# Mutating a nanobody against ribosomal protein bL25

The target is large ribosomal subunit protein bL25 from Bacteroidota, possibly a single domain of it.

Target sequence: MEYVKITGEARPDTGKKATKAVRNGGGVPCCIYGEKNINFSTTAKELKNLVYTPAFKLAEITIGGAAHKCILKDIQFHPTTEEIVHIDFQELIPKRSIKVEVPVTLTGVAKGVRSGGKMLHLLRRIKIKTTPEKLVDELIANVDRLELGQSMRVKEIEIPEGIEVLVSPNIPICQVEIPRALRSATAAAAAAEAAGK

Starting nanobody, numbered sequentially along the chain: QVQLVESGGGLAKPGGSLRLSCVATGTITRIGKVGWYRQAPGKDRELVAEILGKRDTDYADSVKGRFTISRDDAKNAVYLQMSDLKSEDTAVYYCNIVDPYYYDGYYFADEYWGQGTRVTVSS

Predicted complex (target, then binder):
């Protein structure tokens, strides 16, 4: 589990005018929600390794010498400039449940891919509920057994202890797509068989 | 799926110029970060230049004032204009695009890398 270290400065004023002033000064207004709410500001540069990554990463936010372990909960982007406008963080509190979406990582090489098929990654993340002690940064789906045209569904993933999956078990995660050339040849062979009867 | 295709690398003399291009194939709905990285032989990959959002540029100290990153969203393209090239700029240059989005109460990002284009600066 990887933490992105972020340095923040406490914000004395949290109203709309103060928040706009932080942005006008080139900062990103943020809030940590936990036992107590903490308002701070930081920069897009400090945030980039947390925000601009497909990996699920935790944040370690240092404000006034005190470190807070958090998850990114909500982010707002400006609609035209696409700059970060605001981030809400949820503090990790021992034994308290959290809901997150974690990436699904496909491992192995499918039999169908070795046969010329193409792996389609249909569901890239899965919503889970867990505690900070049981939190994982990914779920692993081994695809070795998948043959041409086969799929794997959420219910087939091995789920670590202490994790509740919050999506339907029947949702497909990935599928080995049959190559167009092979699909055409199979259809032609089936048509020839039917005609010969 | 999205693929990044780099071009514009090659051989240059010290003090010369090159313009690297990176064009995304496929569908990208939003480009939240673009970047150029480089890896010299025997060294780790390092950031050269990036744009966060549409306007927030940053450069490695070693290239400030010599390199300019830009993006063209209509063409799904990212550029690196390299001027006053030095032998230390010799490396394989990689394009990076991050497509962040917010879905169903959660934040996500997709990340794409090019296969690299070689730049050699020698007299």
């Amino acid at each position: 589990m990887e933490y992105v270290k972020i340095t923040g400065e406490a914000r004395p004023d949290t109203g709309k005018k103060a928040t706009k002033a932080v942005r006008n000064g080139g900062g990103v207004p943020c809030c940590i929600y936990g036992e107590k709410n903490i308002n701070f500001s930081t920069t897009a540069k400090e945030l980039k390794n947390l925000v601009y990554t497909p990996a699920f990463k935790l944040a370690e936010i240092t404000i006034g010498g005190a470190a807070h372990k958090c998850i990114l909960k909500d982010i707002q982007f400006h609609p035209t400039t696409e700059e970060i406008v605001h981030i809400d963080f949820q503090e990790l509190i021992p034994k308290r449940s959290i809901k997150v979406e974690v990436p699904v990582t496909l491992t192995g090489v499918a039999k169908g891919v070795r046969s010329g098929g193409k792996m389609l990654h249909l569901l890239r993340r899965i919503k889970i509920k867990t505690t900070p002690e049981k939190l994982v940064d990914e779920l692993i789906a081994n695809v070795d057994r998948l043959e041409l045209g086969q799929s794997m569904r959420v219910k087939e993933i091995e789920i670590p202890e202490g994790i509740e999956v919050l999506v339907s078990p029947n949702i497909p995660i990935c599928q080995v797509e049959i190559p167009r050339a092979l699909r055409s040849a199979t259809a032609a062979a089936a048509a020839a068989e039917a005609a010969g009867k | 799926q999205v693929q990044l295709v780099e071009s514009g690398g090659g051989l240059a003399k010290p003090g010369g110029s090159l313009r690297l291009s990176c064009v995304a194939t496929g569908t990208i709905t939003r480009i939240g970060k673009v970047g150029w990285y480089r890896q010299a032989p025997g060294k780790d990959r390092e950031l050269v230049a990036e744009i966060l959002g549409k306007r927030d540029t940053d450069y490695a100290d070693s290239v400030k004032g010599r390199f300019t990153i830009s993006r063209d969203d209509a063409k799904n393209a990212v550029y690196l204009q390299m001027s006053d090239l030095k032998s230390e700029d010799t490396a394989v240059y990689y394009c990076n695009i991050v497509d962040p989005y917010y879905y169903d109460g959660y934040y996500f990002a997709d990340e794409y890398w090019g296969q690299g284009t070689r730049v050699t600066v020698s007299s």

Every structure and outcome here is a computed prediction, and none comes from an experiment.

## 1. Y106K and D110Y

In the starting nanobody, the first template, CDR3's Tyr106 lies against target Lys99, Val100, Glu101 and Lys127, while Asp110 grazes target Arg125. Is Y106K with D110Y a good idea or a bad idea for binding?

A bad idea; predicted binding drops, and the template stays. Lys106 forms a salt bridge with target Glu101 but loses the ring's other contacts, and Tyr110 finds no steady partner. Binder Asp104 also loses its salt bridge to target Lys127. A charge pair may be poor compensation for a broad aromatic surface.

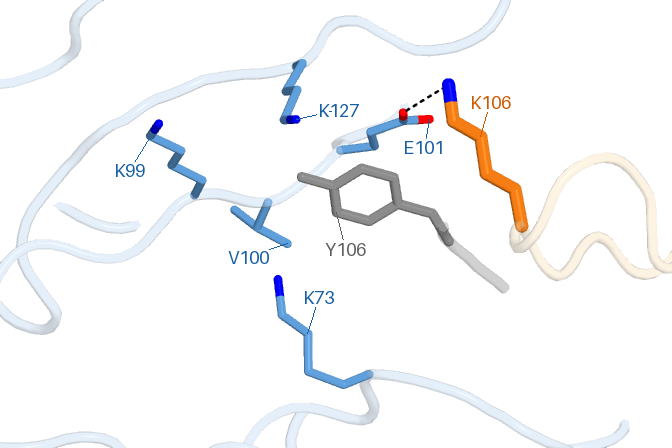
Y106K, with the old side chain gray, the new one orange, and target Lys99, Val100, Glu101 and Lys127 blue. These views use one predicted model apiece and draw its polar contacts as dashes; the description keeps to bonds found in a majority of the models.

## 2. G53F and D56K

In CDR2, Gly53 brushes target Tyr52, Thr81 and Glu82, and Asp56 just reaches target Ala44. Do G53F and D56K make a better or a worse binder?

A far worse one, by prediction, so both are dropped. No reliable pose emerges to show new contacts. Possibly a ring cannot fit where glycine sits, or the loop needs glycine's flexibility.

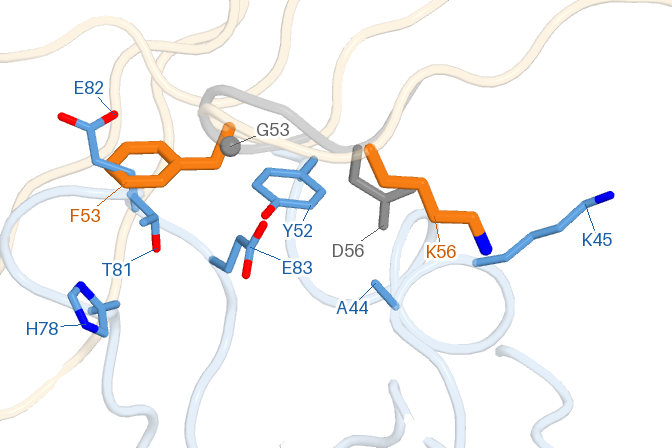
G53F and D56K laid onto the template's pose, near target Ala44, Tyr52, Thr81 and Glu82.

## 3. R30M and A109L

CDR1's Arg30 rests on target Phe77 and Glu82, and the backbone of CDR3's Ala109 hydrogen-bonds to target Arg125. Is binding enhanced by R30M with A109L?

No, predicted binding is greatly diminished, and the template stands. The variant cannot be placed with confidence. Methionine removes a positive charge beside target Glu82, and leucine may crowd the loop; either could contribute.

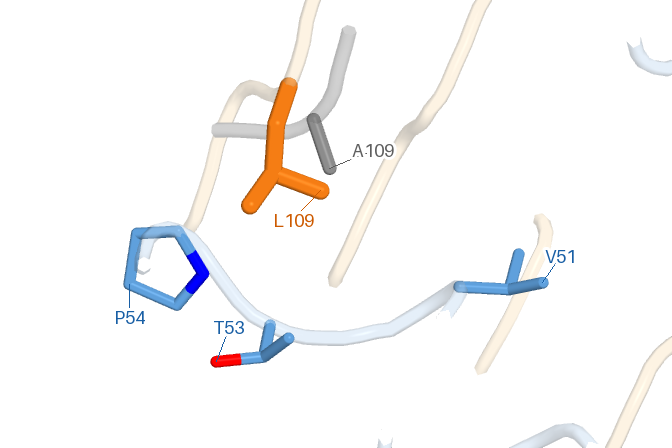
A109L beside target Val51, Thr53 and Pro54.

## 4. Y101E and Y106W

CDR3's Tyr101 skims target Arg125, while binder Tyr106 covers target Lys99, Val100, Glu101 and Lys127. What do Y101E and Y106W do to affinity?

They leave predicted affinity about the same, and neither is kept. Trp106 covers the same patch, suggesting that another large aromatic can serve here. The binder's new Glu101 makes no lasting contact, and its Asp104 loses the salt bridge to target Lys127.

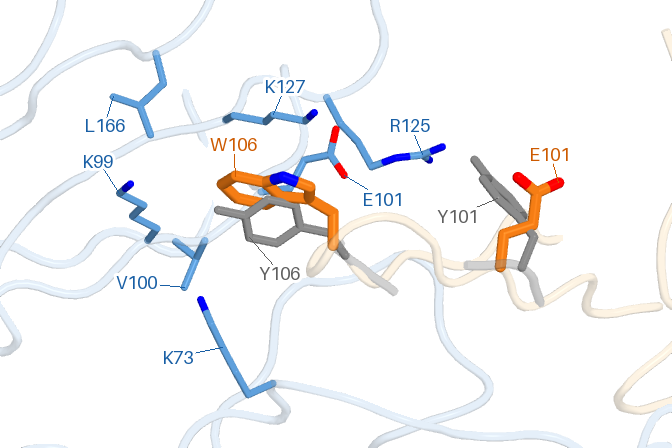
Y106W and Y101E with target Lys99, Val100, Glu101, Arg125 and Lys127.

## 5. D56L and Y102H

Binder Asp56 hardly touches target Ala44, whereas CDR3's Tyr102 hydrogen-bonds to target Asp74 and leans on it and Ile75. Is D56L with Y102H a good idea or a bad one?

A good idea: predicted affinity rises, and this design becomes the template. His102 hydrogen-bonds to the backbone of target Ile75, while Leu56 only grazes target Ala44 and Glu83. Binder Tyr107 gains contact with target Lys57, and binder Asp110 pairs with target Arg124. The smaller ring may let CDR3 settle closer, though neither mutation is tested alone.

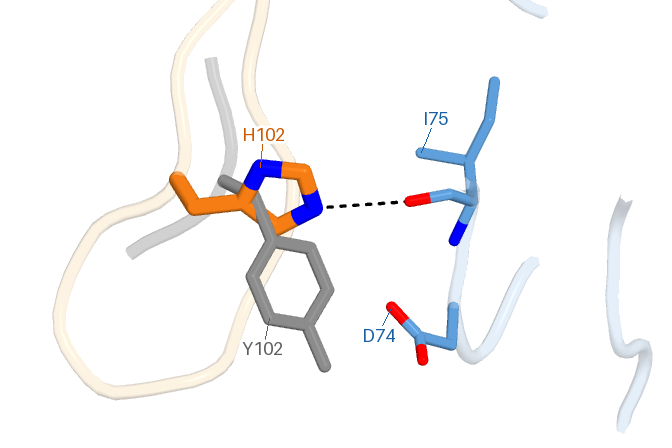
Y102H next to target Asp74 and Ile75.

## 6. G53K and A109H

Binder Gly53 lightly touches target Tyr52, Thr81 and Glu82, and binder Ala109 now just brushes target Val51, Thr53, Pro54, Lys57 and Arg125. Would G53K and A109H turn this into a better or a worse binder?

A much worse one in the prediction, so the template is unchanged. There is no dependable pose to inspect. Both mutations put bulk where a tiny residue lies near the target, making crowding a plausible cause.

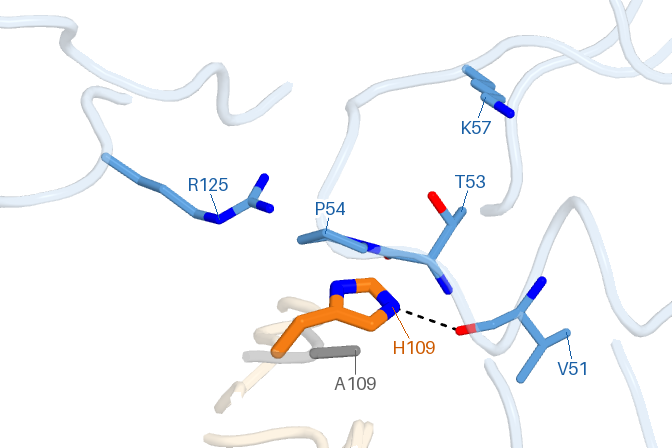
A109H among target Val51, Thr53, Pro54, Lys57 and Arg125.

## 7. L52D and A109V

CDR2's Leu52 nestles against target Ala44, Lys48 and Tyr52, and binder Ala109 skims the target around Thr53 and Pro54. Does the L52D, A109V variant enhance binding?

No, computed binding falls sharply, and the pair is discarded. The binder's placement is uncertain. Aspartate probably pays for burying a charge where leucine offered a nonpolar surface, and branched valine may fit poorly at 109.

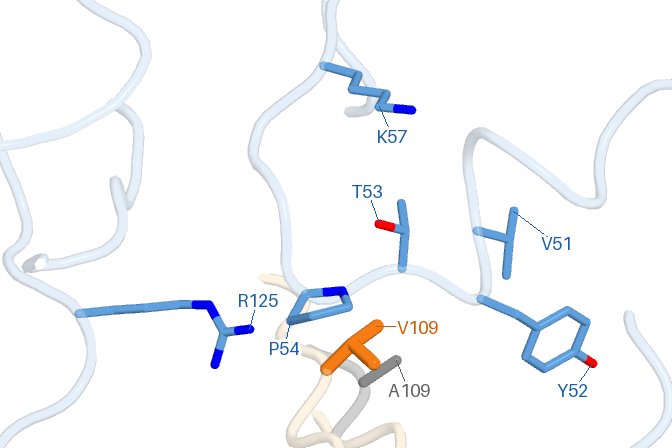
A109V near target Val51, Tyr52, Thr53 and Pro54.

## 8. P100H

CDR3's Pro100 sits against target Phe77. What does P100H do to affinity for the target?

It raises predicted affinity, and the mutation joins the template. His100 keeps the Phe77 contact and adds a hydrogen bond to target Glu82. Binder Arg30 gains a salt bridge to that glutamate, and binder Ala109 meets target Tyr52 and recovers its backbone bond to target Arg125, although contacts with target Leu72 and Arg124 lapse. Histidine seems to suit this spot by offering a ring to the aromatic neighbor and a donor to the acidic one.

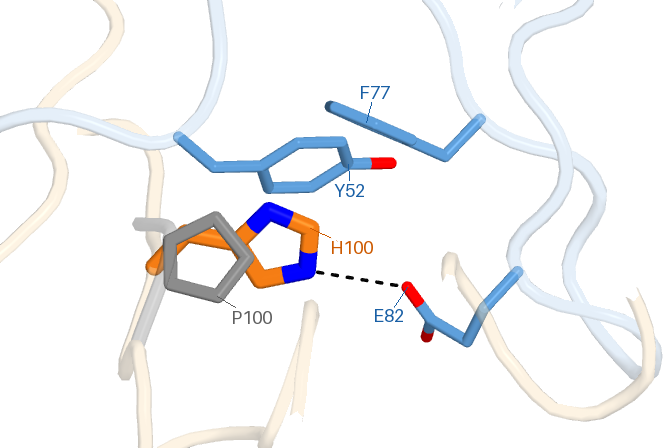
P100H with target Tyr52, Phe77 and Glu82.

## 9. I31L and V98L

CDR1's Ile31 scarcely reaches target Glu82, and CDR3's Val98 presses on target Tyr52. I31L with V98L: good idea or bad idea?

Bad idea; modelled binding drops, and neither is retained. Leu31 remains marginal, while Leu98 extends to target Thr53 and Pro54, and binder Gln3 reaches target Lys118. However, binder Lys33 trades packing against target Tyr52 for a bond to its backbone, and binder Arg30 and Glu50 lose packing too. The longer side chain at 98 may displace its neighbors.

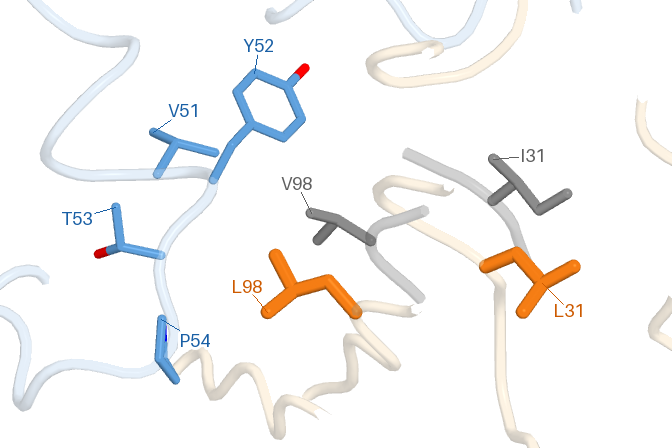
V98L and I31L, with target Val51, Tyr52, Thr53 and Pro54.

## 10. R55K and V98L

CDR2's Arg55 touches target Thr81 and forms a salt bridge with target Glu83, while binder Val98 meets target Tyr52. Is the binder better or worse with R55K and V98L?

Worse, as predicted here, so the template holds. Lys55 has no stable partner, and Leu98 adds contact with target Thr53. New polar contacts appear elsewhere, but CDR2 loses contacts with target Ala44, Lys48 and Thr81. Both designs carrying V98L decline, which casts suspicion on leucine without isolating it.

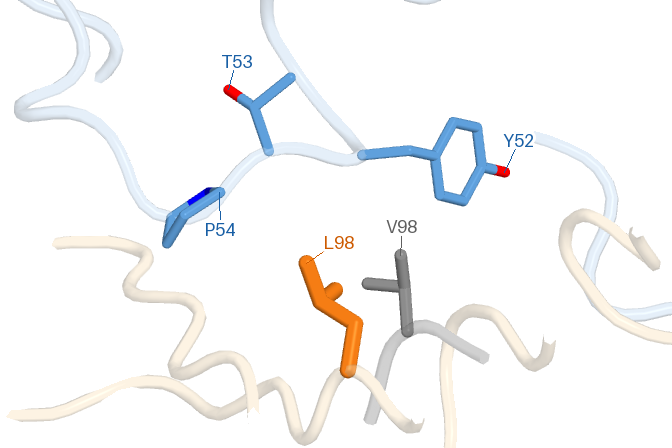
V98L beside target Tyr52, Thr53 and Pro54.

## 11. K54R and A109L

CDR2's Lys54 lies along target Thr81 and Glu82, bonding backbone to backbone with Thr81. Binder Ala109 contacts target Tyr52 and Thr53, and its backbone bonds to target Arg125. Is binding enhanced by K54R with A109L?

No, it is predicted to be far weaker, and both are rejected. Arg54 preserves lysine's contacts. Leu109 reaches target Pro54 but loses the Arg125 bond, and binder Asp104 parts from target Lys127, though salt bridges form elsewhere. Leucine is the likelier cause, perhaps by pushing CDR3 out of position.

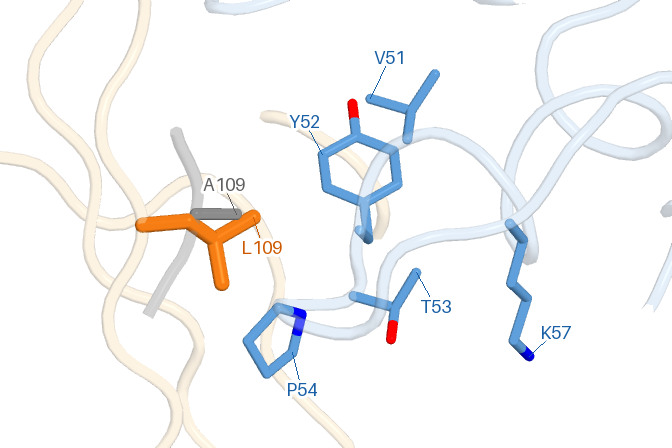
A109L among target Val51, Tyr52, Thr53, Pro54 and Lys57.

## 12. E50M

CDR2's Glu50 lies against target Lys48 and forms a salt bridge with it. What does E50M do to affinity?

It leaves computed affinity essentially alone, and the template keeps glutamate. Met50 still touches target Lys48 without pairing charges. The salt bridge apparently adds little beyond what methionine's packing supplies.

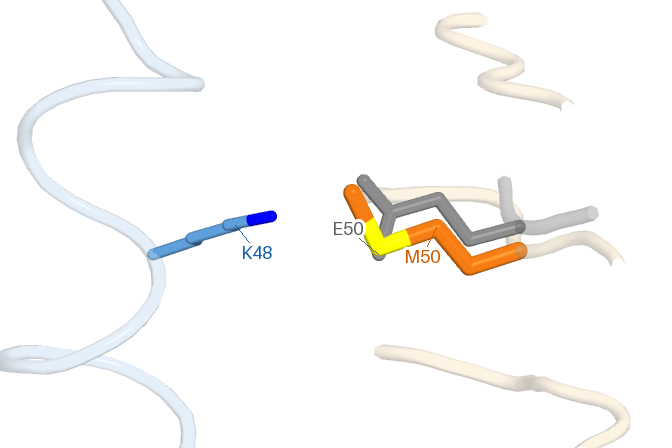
E50M next to target Lys48.

## 13. F108H and E111A

In CDR3, Phe108 rests on target Glu101 and Arg125, and Glu111 on target Pro54. Are F108H and E111A a good or a bad idea for binding?

A good idea; expected affinity rises, and both enter the template. His108 keeps the packing and hydrogen-bonds to both target residues, while Ala111 still touches target Pro54. Binder Lys54 regains a bond to the backbone of target Thr80, and binder Asp104 no longer sits near the like-charged target Glu101. A polar ring plausibly suits this charged patch, though E111A may share the credit.

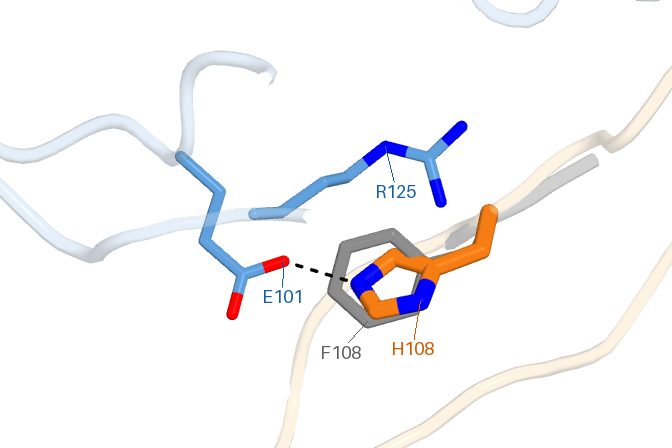
F108H with target Glu101 and Arg125.

## 14. A111S

Binder Ala111 now sits against target Pro54. Does A111S give a better or a worse binder?

Neither; predicted binding stays comparable, and alanine remains. Ser111 makes the same contact, and its hydroxyl appears to find nothing useful to bond with.

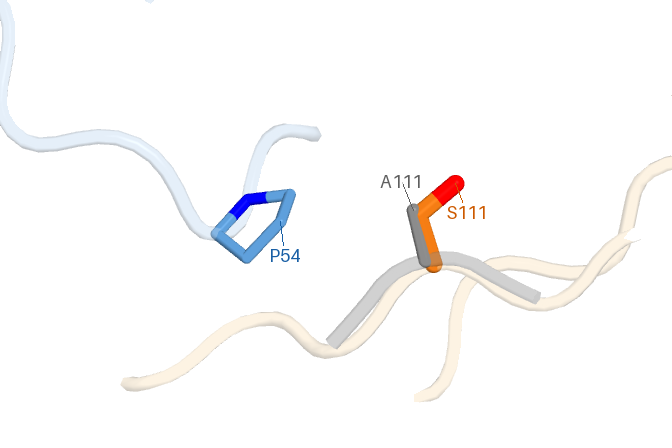
A111S beside target Pro54.

## 15. R30F and Y106T

Binder Arg30 bonds to the backbone of target Pro79 and pairs with target Glu82. Binder Tyr106 spans target Val100, Glu101 and Lys127. Do R30F and Y106T enhance binding?

No, modelled binding is greatly diminished, and the template stays. Phe30 touches target Phe77 and Glu82 without arginine's polar bonds, and Thr106 reaches only target Glu101. Binder His100 and Lys54 lose hydrogen bonds to target Glu82 and Thr81, respectively. The pair probably weakens separate parts of the interface at once.

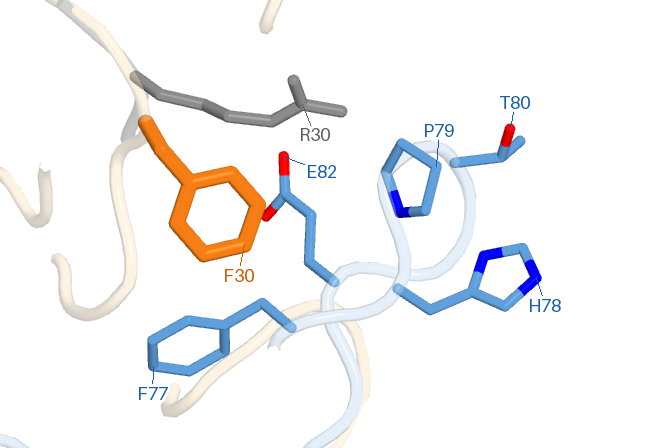
R30F near target Phe77, Pro79 and Glu82.

## 16. R55N and Y106W

Binder Arg55 meets target Thr81 and pairs with target Glu83, while binder Tyr106 covers target Val100, Glu101 and Lys127. What happens to affinity with R55N and Y106W?

Predicted affinity hardly moves, so neither is adopted. Asn55 makes no steady contact, and binder Lys54 loses its bond to target Thr80. Trp106 covers tyrosine's patch plus target Lys99. Either the arginine is dispensable or tryptophan offsets its loss.

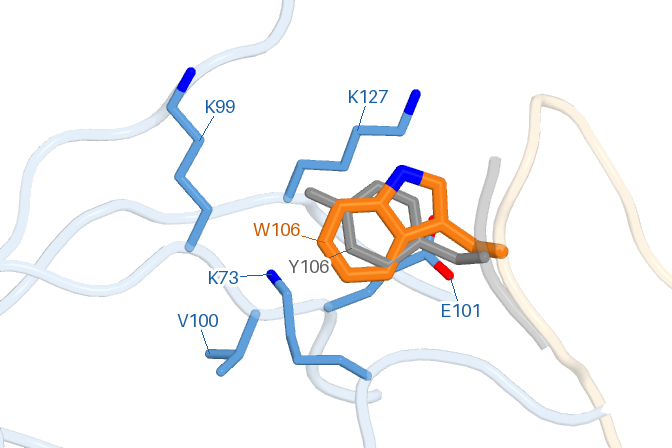
Y106W with target Lys99, Val100, Glu101 and Lys127.

## 17. R30Q

Binder Arg30 holds the target's Pro79 backbone and Glu82 side chain. Is R30Q a good idea or a bad idea?

Neither, really. Predicted binding holds steady, and arginine stays. Gln30 still rests on target Glu82 but lacks the hydrogen bond and salt bridge, and binder Ala109 slips off target Tyr52. The contacts do not explain why these losses cost so little.

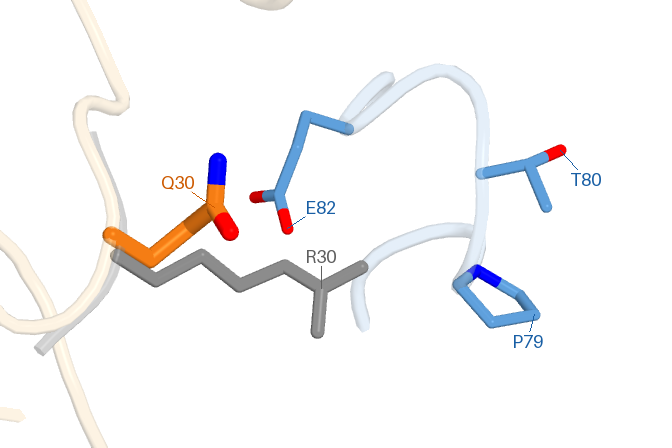
R30Q beside target Pro79, Thr80 and Glu82.

## What does this target want from a binder?

Design 13 is the best overall, carrying D56L, P100H, Y102H, F108H and E111A. Its modelled interface is confident, and it is predicted to bind far better than the starting nanobody.

Final sequence: QVQLVESGGGLAKPGGSLRLSCVATGTITRIGKVGWYRQAPGKDRELVAEILGKRLTDYADSVKGRFTISRDDAKNAVYLQMSDLKSEDTAVYYCNIVDHYHYDGYYHADAYWGQGTRVTVSS

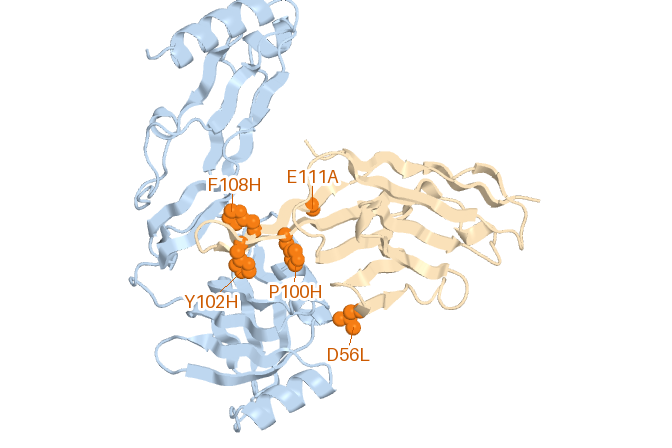
The final complex, with the target pale blue, the binder pale orange and side chains that differ from the start as orange spheres.

The predictions favor CDR3 rings that can also hydrogen-bond: His100 at target Phe77 and Glu82, His102 at target Ile75, and His108 at target Glu101 and Arg125. Only His100 is shown to help on its own. They also favor a large aromatic, tyrosine or tryptophan, at binder position 106. Binder Tyr107, never mutated, lies against target Val51, Ile75 and Phe77. In CDR2, nonpolar Leu52 meets target Ala44, Lys48 and Tyr52, while Lys54 bonds to the target's backbone at Thr80 and Thr81.

The salt bridges from binder positions 30, 50 and 55 look negotiable, and position 111 accepts alanine or serine. The predictions disfavor enlarging binder Gly53, Val98 or Ala109, putting an acid at 52, or removing the ring at 106, although each of these warnings rests on paired mutations.